Target, a DUF1059 domain-containing protein from the Terrabacteria group: MGMRAIDCECGRHLEAPDDEGLVRRVREHAERDHPEMGLGEEEARRMVAERGYSSTGDENVDPRAPSGA

Starting antibody Fv: VH: EVQLVESGGGVVQPGRSLRLSCAASGFSFSYYAMHWVRQAPGKGLEWVAVIWHDGSQKYYADSVKGRFTISRDNSKSTLYLQMNNLRAEDTAVYYCARQLLGFGPPKTRPHYFFAYWGQGTLVTVSS VL: QSVLTQPPSVSAAPGQKVTISCSGSSSNIGSNAVSWYQQLPGTAPKLLIYDNNRPSSGIPDRFSGSKSGTSATLGITGLQTGDEADYYCGTADGSTYTAVFGGGTKLTVL

Predicted structure:
Amino acid sequence: MGMRAIDCECGRHLEAPDDEGLVRRVREHAERDHPEMGLGEEEARRMVAERGYSSTGDENVDPRAPSGA
Amino acid sequence: EVQLVESGGGVVQPGRSLRLSCAASGFSFSYYAMHWVRQAPGKGLEWVAVIWHDGSQKYYADSVKGRFTISRDNSKSTLYLQMNNLRAEDTAVYYCARQLLGFGPPKTRPHYFFAYWGQGTLVTVSS
Amino acid sequence: QSVLTQPPSVSAAPGQKVTISCSGSSSNIGSNAVSWYQQLPGTAPKLLIYDNNRPSSGIPDRFSGSKSGTSATLGITGLQTGDEADYYCGTADGSTYTAVFGGGTKLTVL
């Protein structure tokens, strides 16, 4: 089943059935774990549109990422 | 609010060593790669080093390789720069910086956008 | 001898516009996103533009950025005397996981 996904450099994988849901997940994650970002809805939508990807549910965190857990 | 406070600067003779610290607060320090950037008096910015969030990877500018070591203690939310065999050209204000948090596919190029800077600490290497 | 080349200085009158160029190579600007920094006298740098053209938090829309090939440009319209500062471009070198800055451009508002 295809999901829309995006990874935070902190190591958190985020996914949802569509981009609207993914925007919500990104904002929830940022508010909870990165409140200093002050991430607005428009910026979250741009991140998802430009950097989101389609996932088959096979999520591996790349340990070479500069930021992230 | 995000705060970065550098310390440990001072006047030292060439060939000596100095250790800088950067105390971080207002964010989850262990989630972020951290950087050192320096600026010689009257000159431009020079990137010095980066350390991954978990300390697993460290990269350096060619000008400091083999002499400087970046490190971190996530339990103390503190970044360090050990500077050995100091030279006159290492004279600079040293800033610690935190990059913006990037989002994207699992394997991405580094996004070194420095949104948060400390006030800097001055290192003077003089005979 | 910065890796990224910027003009040493630019000037214009209040209310006018300027652009500041930043020239690099395929391994840095050509392959990586560009950021721009303002440094007011006696202060730490401040992020203006990230990811080529996105304003940082609180940055007015009269600051803009663009990238084409191995070159990037910072645009400032409606110049104010408070814009008098040094401006730096920056980017990664993904092949070495390092970062580089331009040599800086001093903006004088006359």

The site combines strand residues of the target (I6, D7, C8, Y53), loop residues (E9, C10, H34) and helical residues (including H29, E36, M37, E43, R46, M47 and R51). In the starting complex, CDR-H3 lies along target D7 to E9, CDR-H1 meets target D33, H34 and E36, and CDR-H2 touches the target's C-terminal tail. CDR-L2 faces target R46, E50 and R51.

Binder residues are marked VH or VL and numbered sequentially along each chain. All structures and binding outcomes here are computed, and none is measured. Each trial is compared with the baseline, the best design up to that point.

## Trial 1: VH F27K, R98G and P110V

VH F27 in CDR-H1 rests against target E36. In CDR-H3, VH R98 grazes the same glutamate and VH P110 grazes target P66.

The variant is predicted to be a much weaker binder than the starting design, which remains the baseline. The model cannot place it on the target with confidence. Removing an aromatic ring, an arginine and a proline together may disturb the loops, but no single replacement can be blamed.

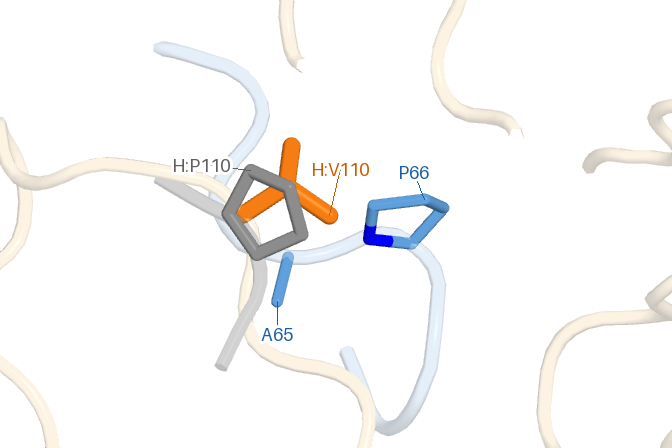
VH P110V near target A65 and P66, with the old side chain in gray, the new one in orange and target residues in blue. The close-ups each come from a single predicted structure, whose polar contacts are dashed; the text follows the consensus of the predictions, so the two can differ.

## Trial 2: VH L100R

VH L100, in CDR-H3, makes only marginal contact with target E9.

The replacement is predicted to enhance affinity and enters the baseline. VH R100 forms a salt bridge with target E43, while VH Y31 loses its packing on target C10 and VH W52 its packing on target R64 and A65. The gain probably comes from exchanging a little-used hydrophobic side chain for a long, positive one that reaches an acidic partner.

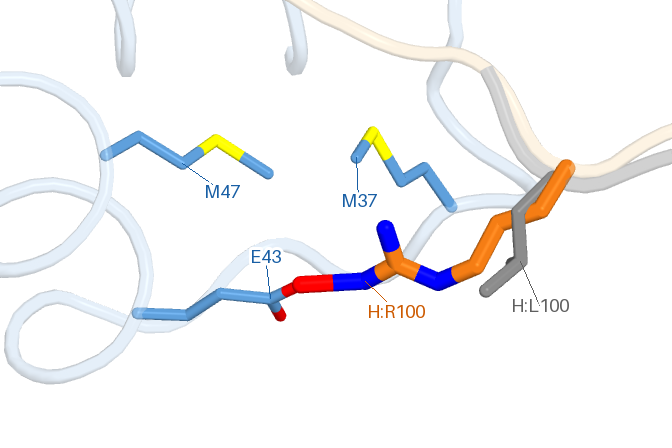
VH L100R with target M37, E43 and M47.

## Trial 3: VH Y31F, L101P and G102E

VH Y31 in CDR-H1 lies against target D33 and H34. In CDR-H3, VH L101 contacts target C8, H34 and M37, and VH G102 hydrogen-bonds to target E9 through its backbone.

This form is predicted to perform better than the baseline, and all three replacements are carried forward. VH F31 adds contact with target C10, and VH P101 keeps target H34 and M37 but releases C8. VH E102 retains the backbone bonds and reaches target G68 and A69. Elsewhere, VH Q99 settles against target E9 and VH F27 draws away from target E36. Proline may stiffen the loop in a useful shape, although the individual contributions cannot be separated.

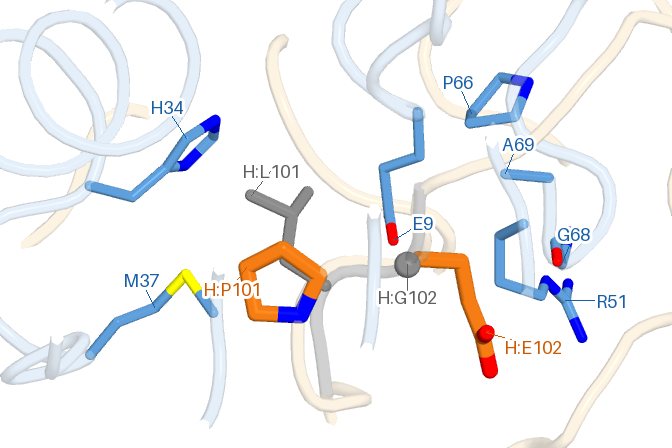
VH G102E and L101P with target E9, H34, M37, R51, P66, G68 and A69.

## Trial 4: VH P105N

VH P105, in CDR-H3, sits against the ring of target Y53.

The modelled grip on the target is looser than before, so the baseline stands. VH N105 still touches target Y53 and adds a hydrogen bond to the backbone of target R51. However, the binder shifts, VH F31 loses target H34, and VH E102 loses a backbone hydrogen bond to target E9. The new bond may not make up for the rigidity of proline in this setting.

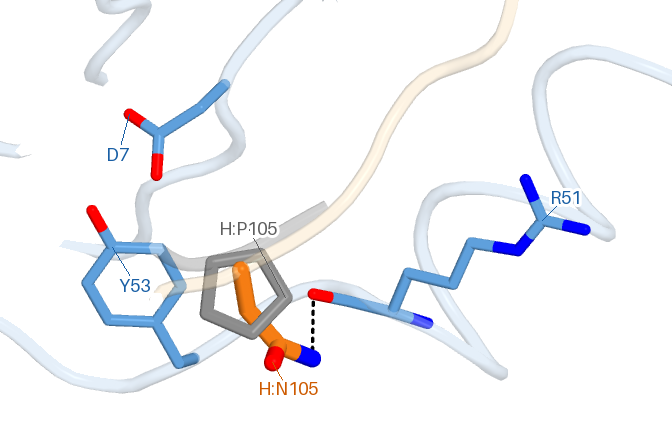
VH P105N with target D7, R51 and Y53.

## Trial 5: VL A33D

VL A33, in CDR-L1, has no consistent contact with the target.

The replacement weakens predicted binding and is not kept. VL D33 makes no consistent contact either, so the contacts do not explain the result.

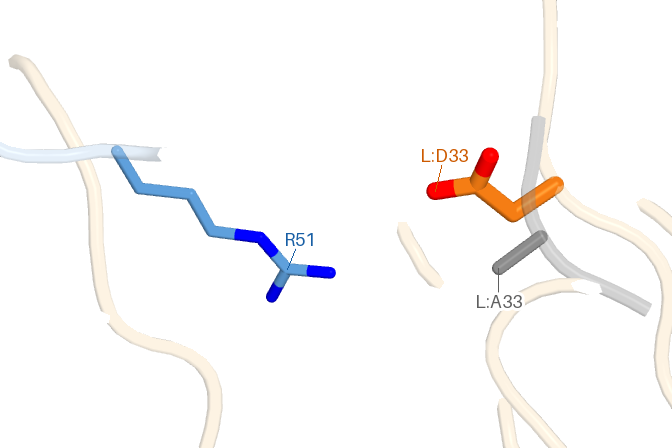
VL A33D with target R51.

## Trial 6: VH P101F

VH P101, in CDR-H3, is seated against target H34 and M37.

Predicted binding is sharply reduced, and proline stays. VH F101 keeps both partners and extends to target C8 and C10, while VH Q99 loses its packing on target E9. Broader contact is therefore not enough. The ring may crowd this part of the site, or the loop may miss the constraint that proline imposes.

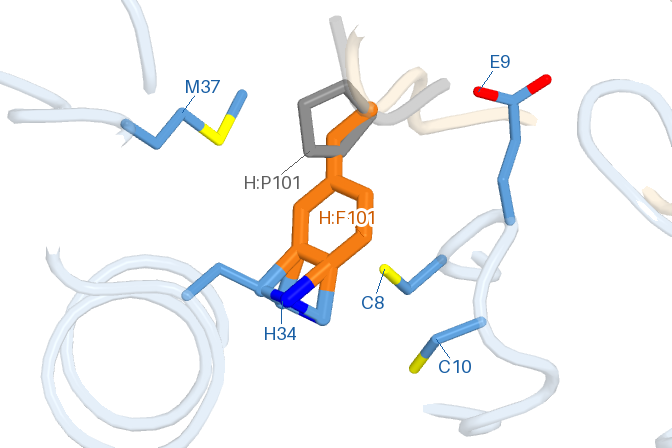
VH P101F with target C8, E9, C10, H34 and M37.

## Trial 7: VL N32S

VL N32, in CDR-L1, forms no lasting contact with the target.

The variant is predicted to be a stronger binder and becomes the baseline. VL S32 also stays clear of the target, but interactions appear elsewhere. VH R100 hydrogen-bonds to the backbone of target M37, VL N53 hydrogen-bonds to target R46, and VL R54 forms a salt bridge with target E43. The effect seems indirect, with the smaller side chain perhaps letting nearby loops settle differently.

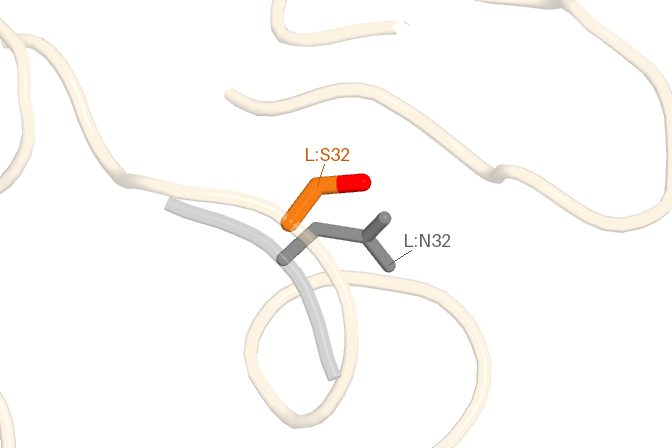
VL N32S, with no target residue close enough to be drawn.

## Trial 8: VH P105N

This replacement is now made with VL S32 present. VH P105 still rests on target Y53.

The change is predicted to reduce affinity greatly and is dropped. VH N105 again touches target Y53 and bonds to the backbone of target R51, and VH F103 gains contact with target V26. However, VH H111 loses the hydrogen bond and packing that it has with target R51 in this baseline. Asparagine may unsettle the way CDR-H3 surrounds that arginine.

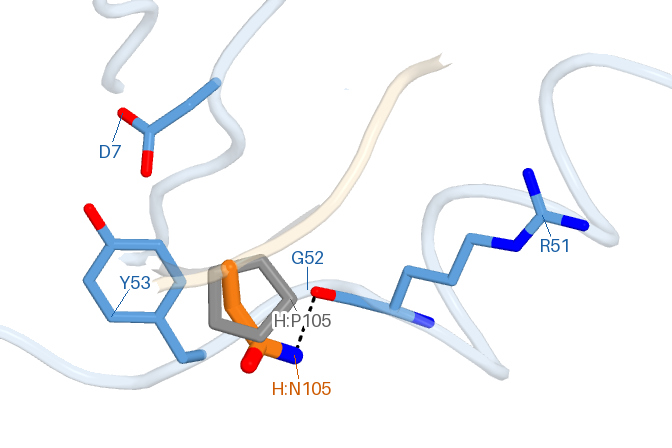
VH P105N with target D7, R51, G52 and Y53.

## Trial 9: VL A33D

This CDR-L1 replacement is also made with VL S32 present. VL A33 has no regular target partner.

The form is predicted to perform far worse than the baseline, so alanine is retained. VL D33 only brushes target R51 and forms no salt bridge. Meanwhile, VH H53 loses its contacts with target E9 and C10, and VH Q99 its packing on target E9. Both trials at this position suggest that an unpaired carboxylate is poorly accommodated, though the contacts do not show why.

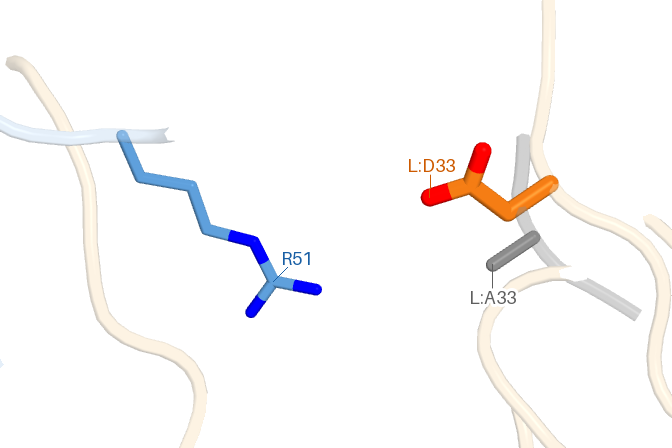
VL A33D with target R51.

## Trial 10: VH P105N, T108S and F114L

All three positions lie in CDR-H3. VH P105 contacts target Y53, VH T108 skims target R51, and VH F114 has no stable target contact.

The modelled grip is about as tight as before, and the baseline is unchanged. VH N105 makes the same contacts as in its earlier trials, VH S108 lightly touches target P66 and S67, and VH L114 remains away from the target. VL N53 loses its bond to target R46. Because VH P105N alone is strongly unfavorable on this baseline, one or both of the other replacements may compensate for it.

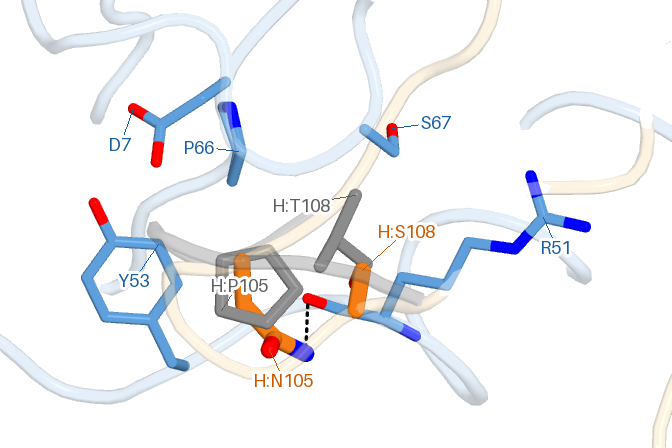
VH P105N and T108S with target D7, R51, Y53, P66 and S67.

## Trial 11: VH H53L

In the current baseline, VH H53 of CDR-H2 hydrogen-bonds to the backbone of target E9 and leans on target C10.

The replacement weakens predicted binding and is set aside. VH L53 preserves the contact with target C10, but its side chain cannot hydrogen-bond. VH A33 also loses its backbone bond to target E9, VH H111 separates from target R51, and VH E102 comes close to the like-charged target E9. Histidine probably suits this position because it offers both packing and a polar anchor.

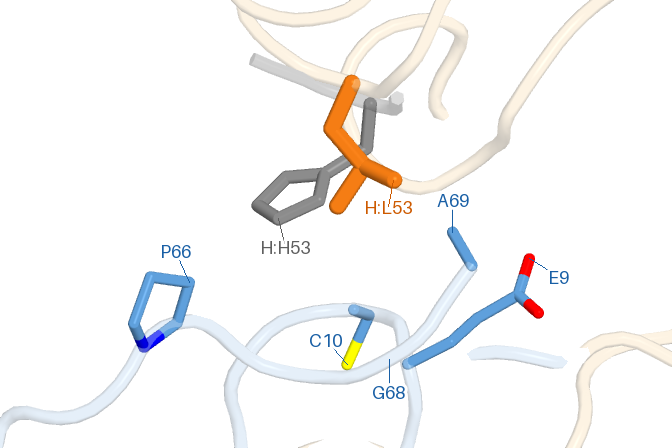
VH H53L with target E9, C10, P66, G68 and A69.

## Trial 12: VH E102N, P105I and Y116R

Within CDR-H3, VH E102 bonds to target E9 through its backbone and, in this baseline, forms a salt bridge with target R51. VH P105 rests on target Y53, and VH Y116 on target E36.

Predicted binding falls steeply, and none of the replacements is kept. VH N102 retains the backbone bonds but not the salt bridge. VH I105 leaves target Y53 and only grazes target R64, and VH P106 loses that tyrosine too. VH R116 finds no steady partner, despite having a charge opposite to that of target E36. Any of these losses could contribute.

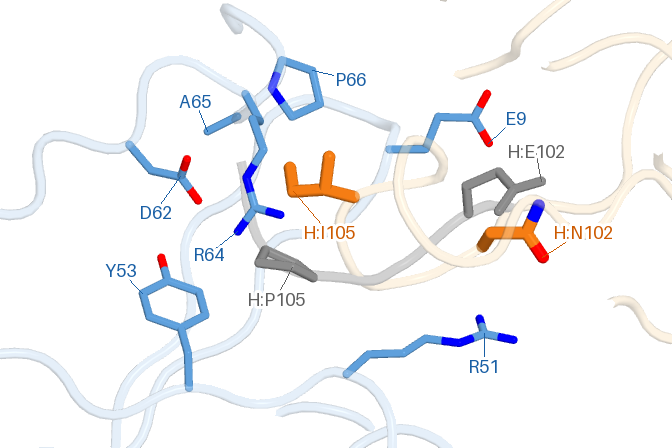
VH E102N and P105I with target E9, R51, Y53, D62, R64, A65 and P66.

## Trial 13: VH E102R

VH E102 holds target E9 with its backbone and pairs with target R51 through its carboxylate.

The variant is predicted to be a much weaker binder, and glutamate stays. VH R102 keeps the backbone bonds but places a positive charge against target R51. VH H111 loses its hydrogen bond to that arginine, and VH R100 loses its hold on target M37. Turning an attraction into a repulsion is the likely cause, since the backbone bonds to target E9 persist with every residue tried here.

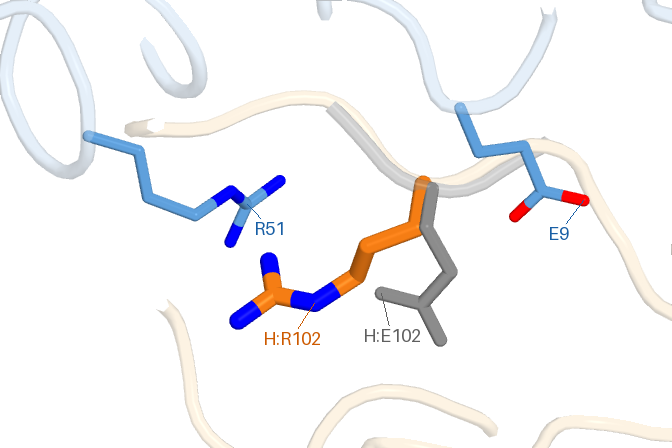
VH E102R with target E9 and R51.

## Trial 14: VH G104Q

VH G104, in CDR-H3, makes a backbone-to-backbone hydrogen bond with D7 in a strand of the target.

The change is predicted to be strongly affinity-reducing and is not adopted. No reliable binding orientation emerges. Glycine may be needed because a side chain has no room so close to the strand, or because the loop takes a backbone conformation that other residues disfavor.

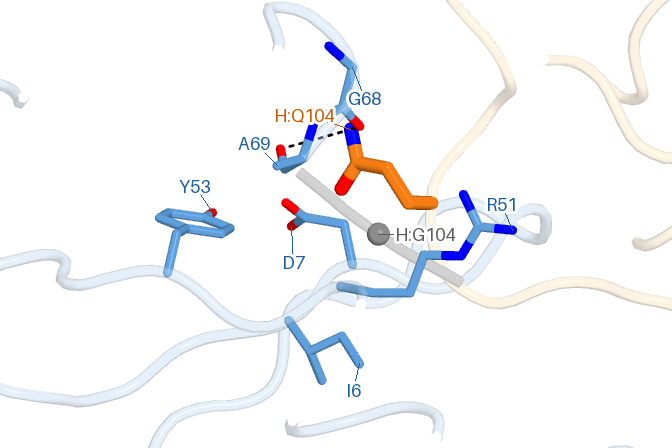
VH G104Q with target I6, D7, R51, Y53, G68 and A69.

## Trial 15: VH R100L, P101H and R109D

In CDR-H3, VH R100 pairs with target E43 and both packs against and hydrogen-bonds to target M37. VH P101 contacts target H34 and M37, and the backbone of VH R109 bonds to target R51.

This form is predicted to perform far worse, leaving the baseline in place. VH L100 makes only slight contact with target E9, and VH D109 has no consistent partner. VH H101 adds contact with target C8 and a hydrogen bond to target H34. The binder shifts, with VH H53 moving from target E9 and C10 to G68. Losing the salt bridge and the proline plausibly contributes, as trials 2 and 6 suggest, but neither effect is isolated here.

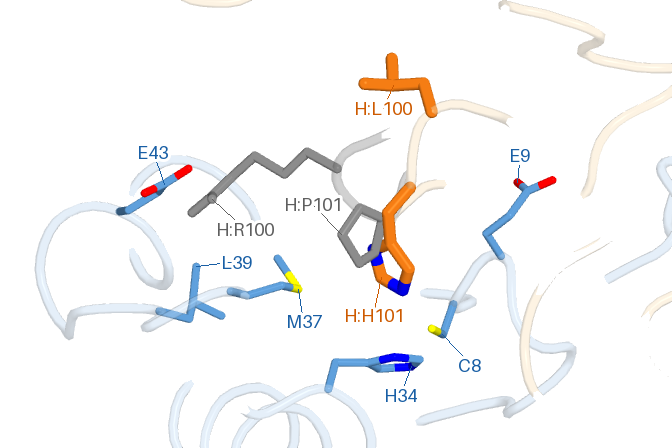
VH P101H and R100L with target C8, E9, H34, M37, L39 and E43.

## Trial 16: VH D54M

VH D54, in CDR-H2, does not consistently touch the target.

The modelled grip is much looser than before, and aspartate is retained. VH M54 finds no target partner, yet the binder shifts and VH H111 loses its hydrogen bond to target R51. Aspartate often stabilizes tight turns and may do so here, but the direct contacts give no explanation.

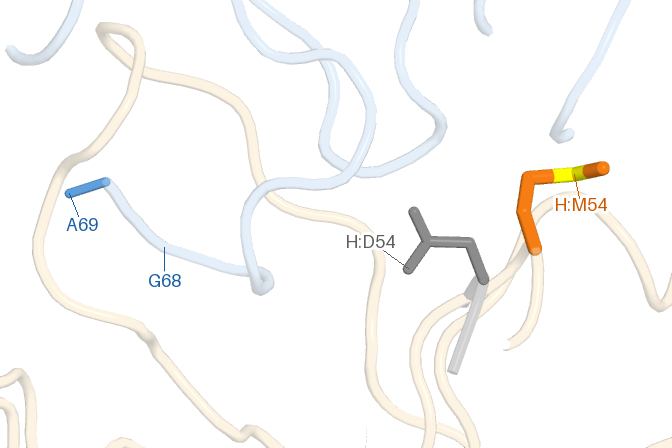
VH D54M with target G68 and A69.

## Trial 17: VH F27Y, F103L and G104L

VH F27 in CDR-H1 lightly touches target E36. In CDR-H3, VH F103 nestles among target I6, C8, H29, M37 and M47, with its backbone bonded to target R51. VH G104 pairs with the backbone of target D7.

The replacements greatly weaken predicted binding and are discarded. The complex cannot be modelled with confidence. Loss of the glycine could be sufficient, as in trial 14, so the separate effects of VH F103L and VH F27Y remain unknown.

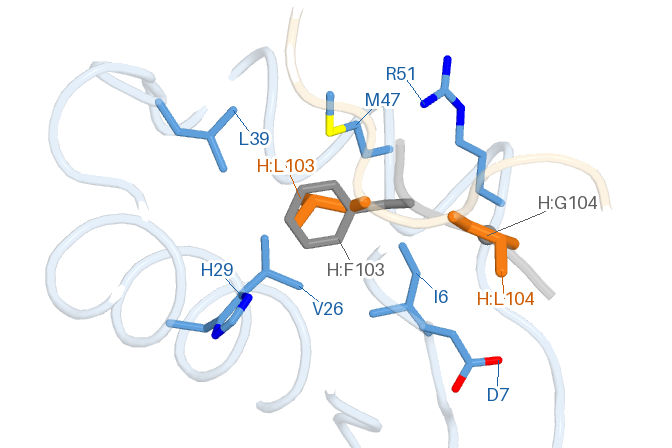
VH F103L and G104L with target I6, D7, V26, H29, L39, M47 and R51.

## Final design and target preferences

The best design overall comes from trial 7 and carries VH Y31F, L100R, L101P and G102E together with VL N32S. Its interface is modelled with confidence, and it is predicted to bind far better than the starting design.

Final sequences: VH: EVQLVESGGGVVQPGRSLRLSCAASGFSFSFYAMHWVRQAPGKGLEWVAVIWHDGSQKYYADSVKGRFTISRDNSKSTLYLQMNNLRAEDTAVYYCARQRPEFGPPKTRPHYFFAYWGQGTLVTVSS VL: QSVLTQPPSVSAAPGQKVTISCSGSSSNIGSSAVSWYQQLPGTAPKLLIYDNNRPSSGIPDRFSGSKSGTSATLGITGLQTGDEADYYCGTADGSTYTAVFGGGTKLTVL

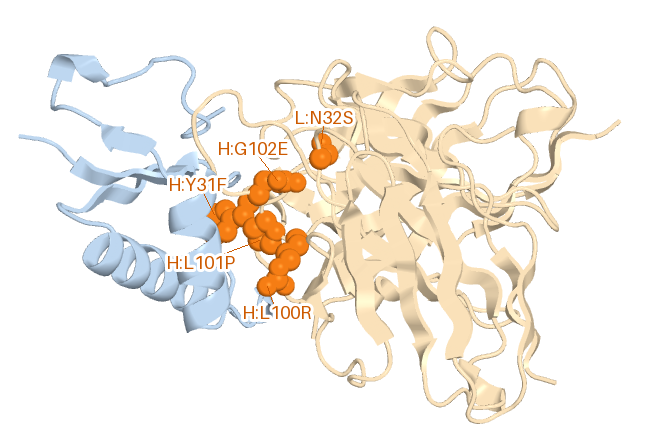
The final complex, with the target in pale blue, the binder in pale orange and side chains that differ from the start as orange spheres.

The predictions favor an interface centered on VH positions 100 to 106. Position 100 suits a long, positive side chain that reaches target E43, and position 102 an acidic one facing target R51. Between them, a compact proline fits against target H34 and M37. VH F103 occupies the largely hydrophobic patch around target I6, C8 and M47, although it is never varied alone. Glycine at VH 104 allows backbone pairing with target D7, and VH P105 and P106 cover target Y53.

Around this core, the models favor histidine at VH 53 for target E9 and C10, aspartate at VH 54, and small, uncharged residues at VL 32 and 33. The final model also has VH F31 against target C10, D33 and H34, VH H111 against target R51, and VL R54 paired with target E43.

The predictions argue against a side chain at VH 104, a positive charge at VH 102, a bulky ring at VH 101, aspartate at VL 33 and asparagine at VH 105 on its own. They also disfavor gaining a local contact at the expense of the existing hold on target E9 and R51.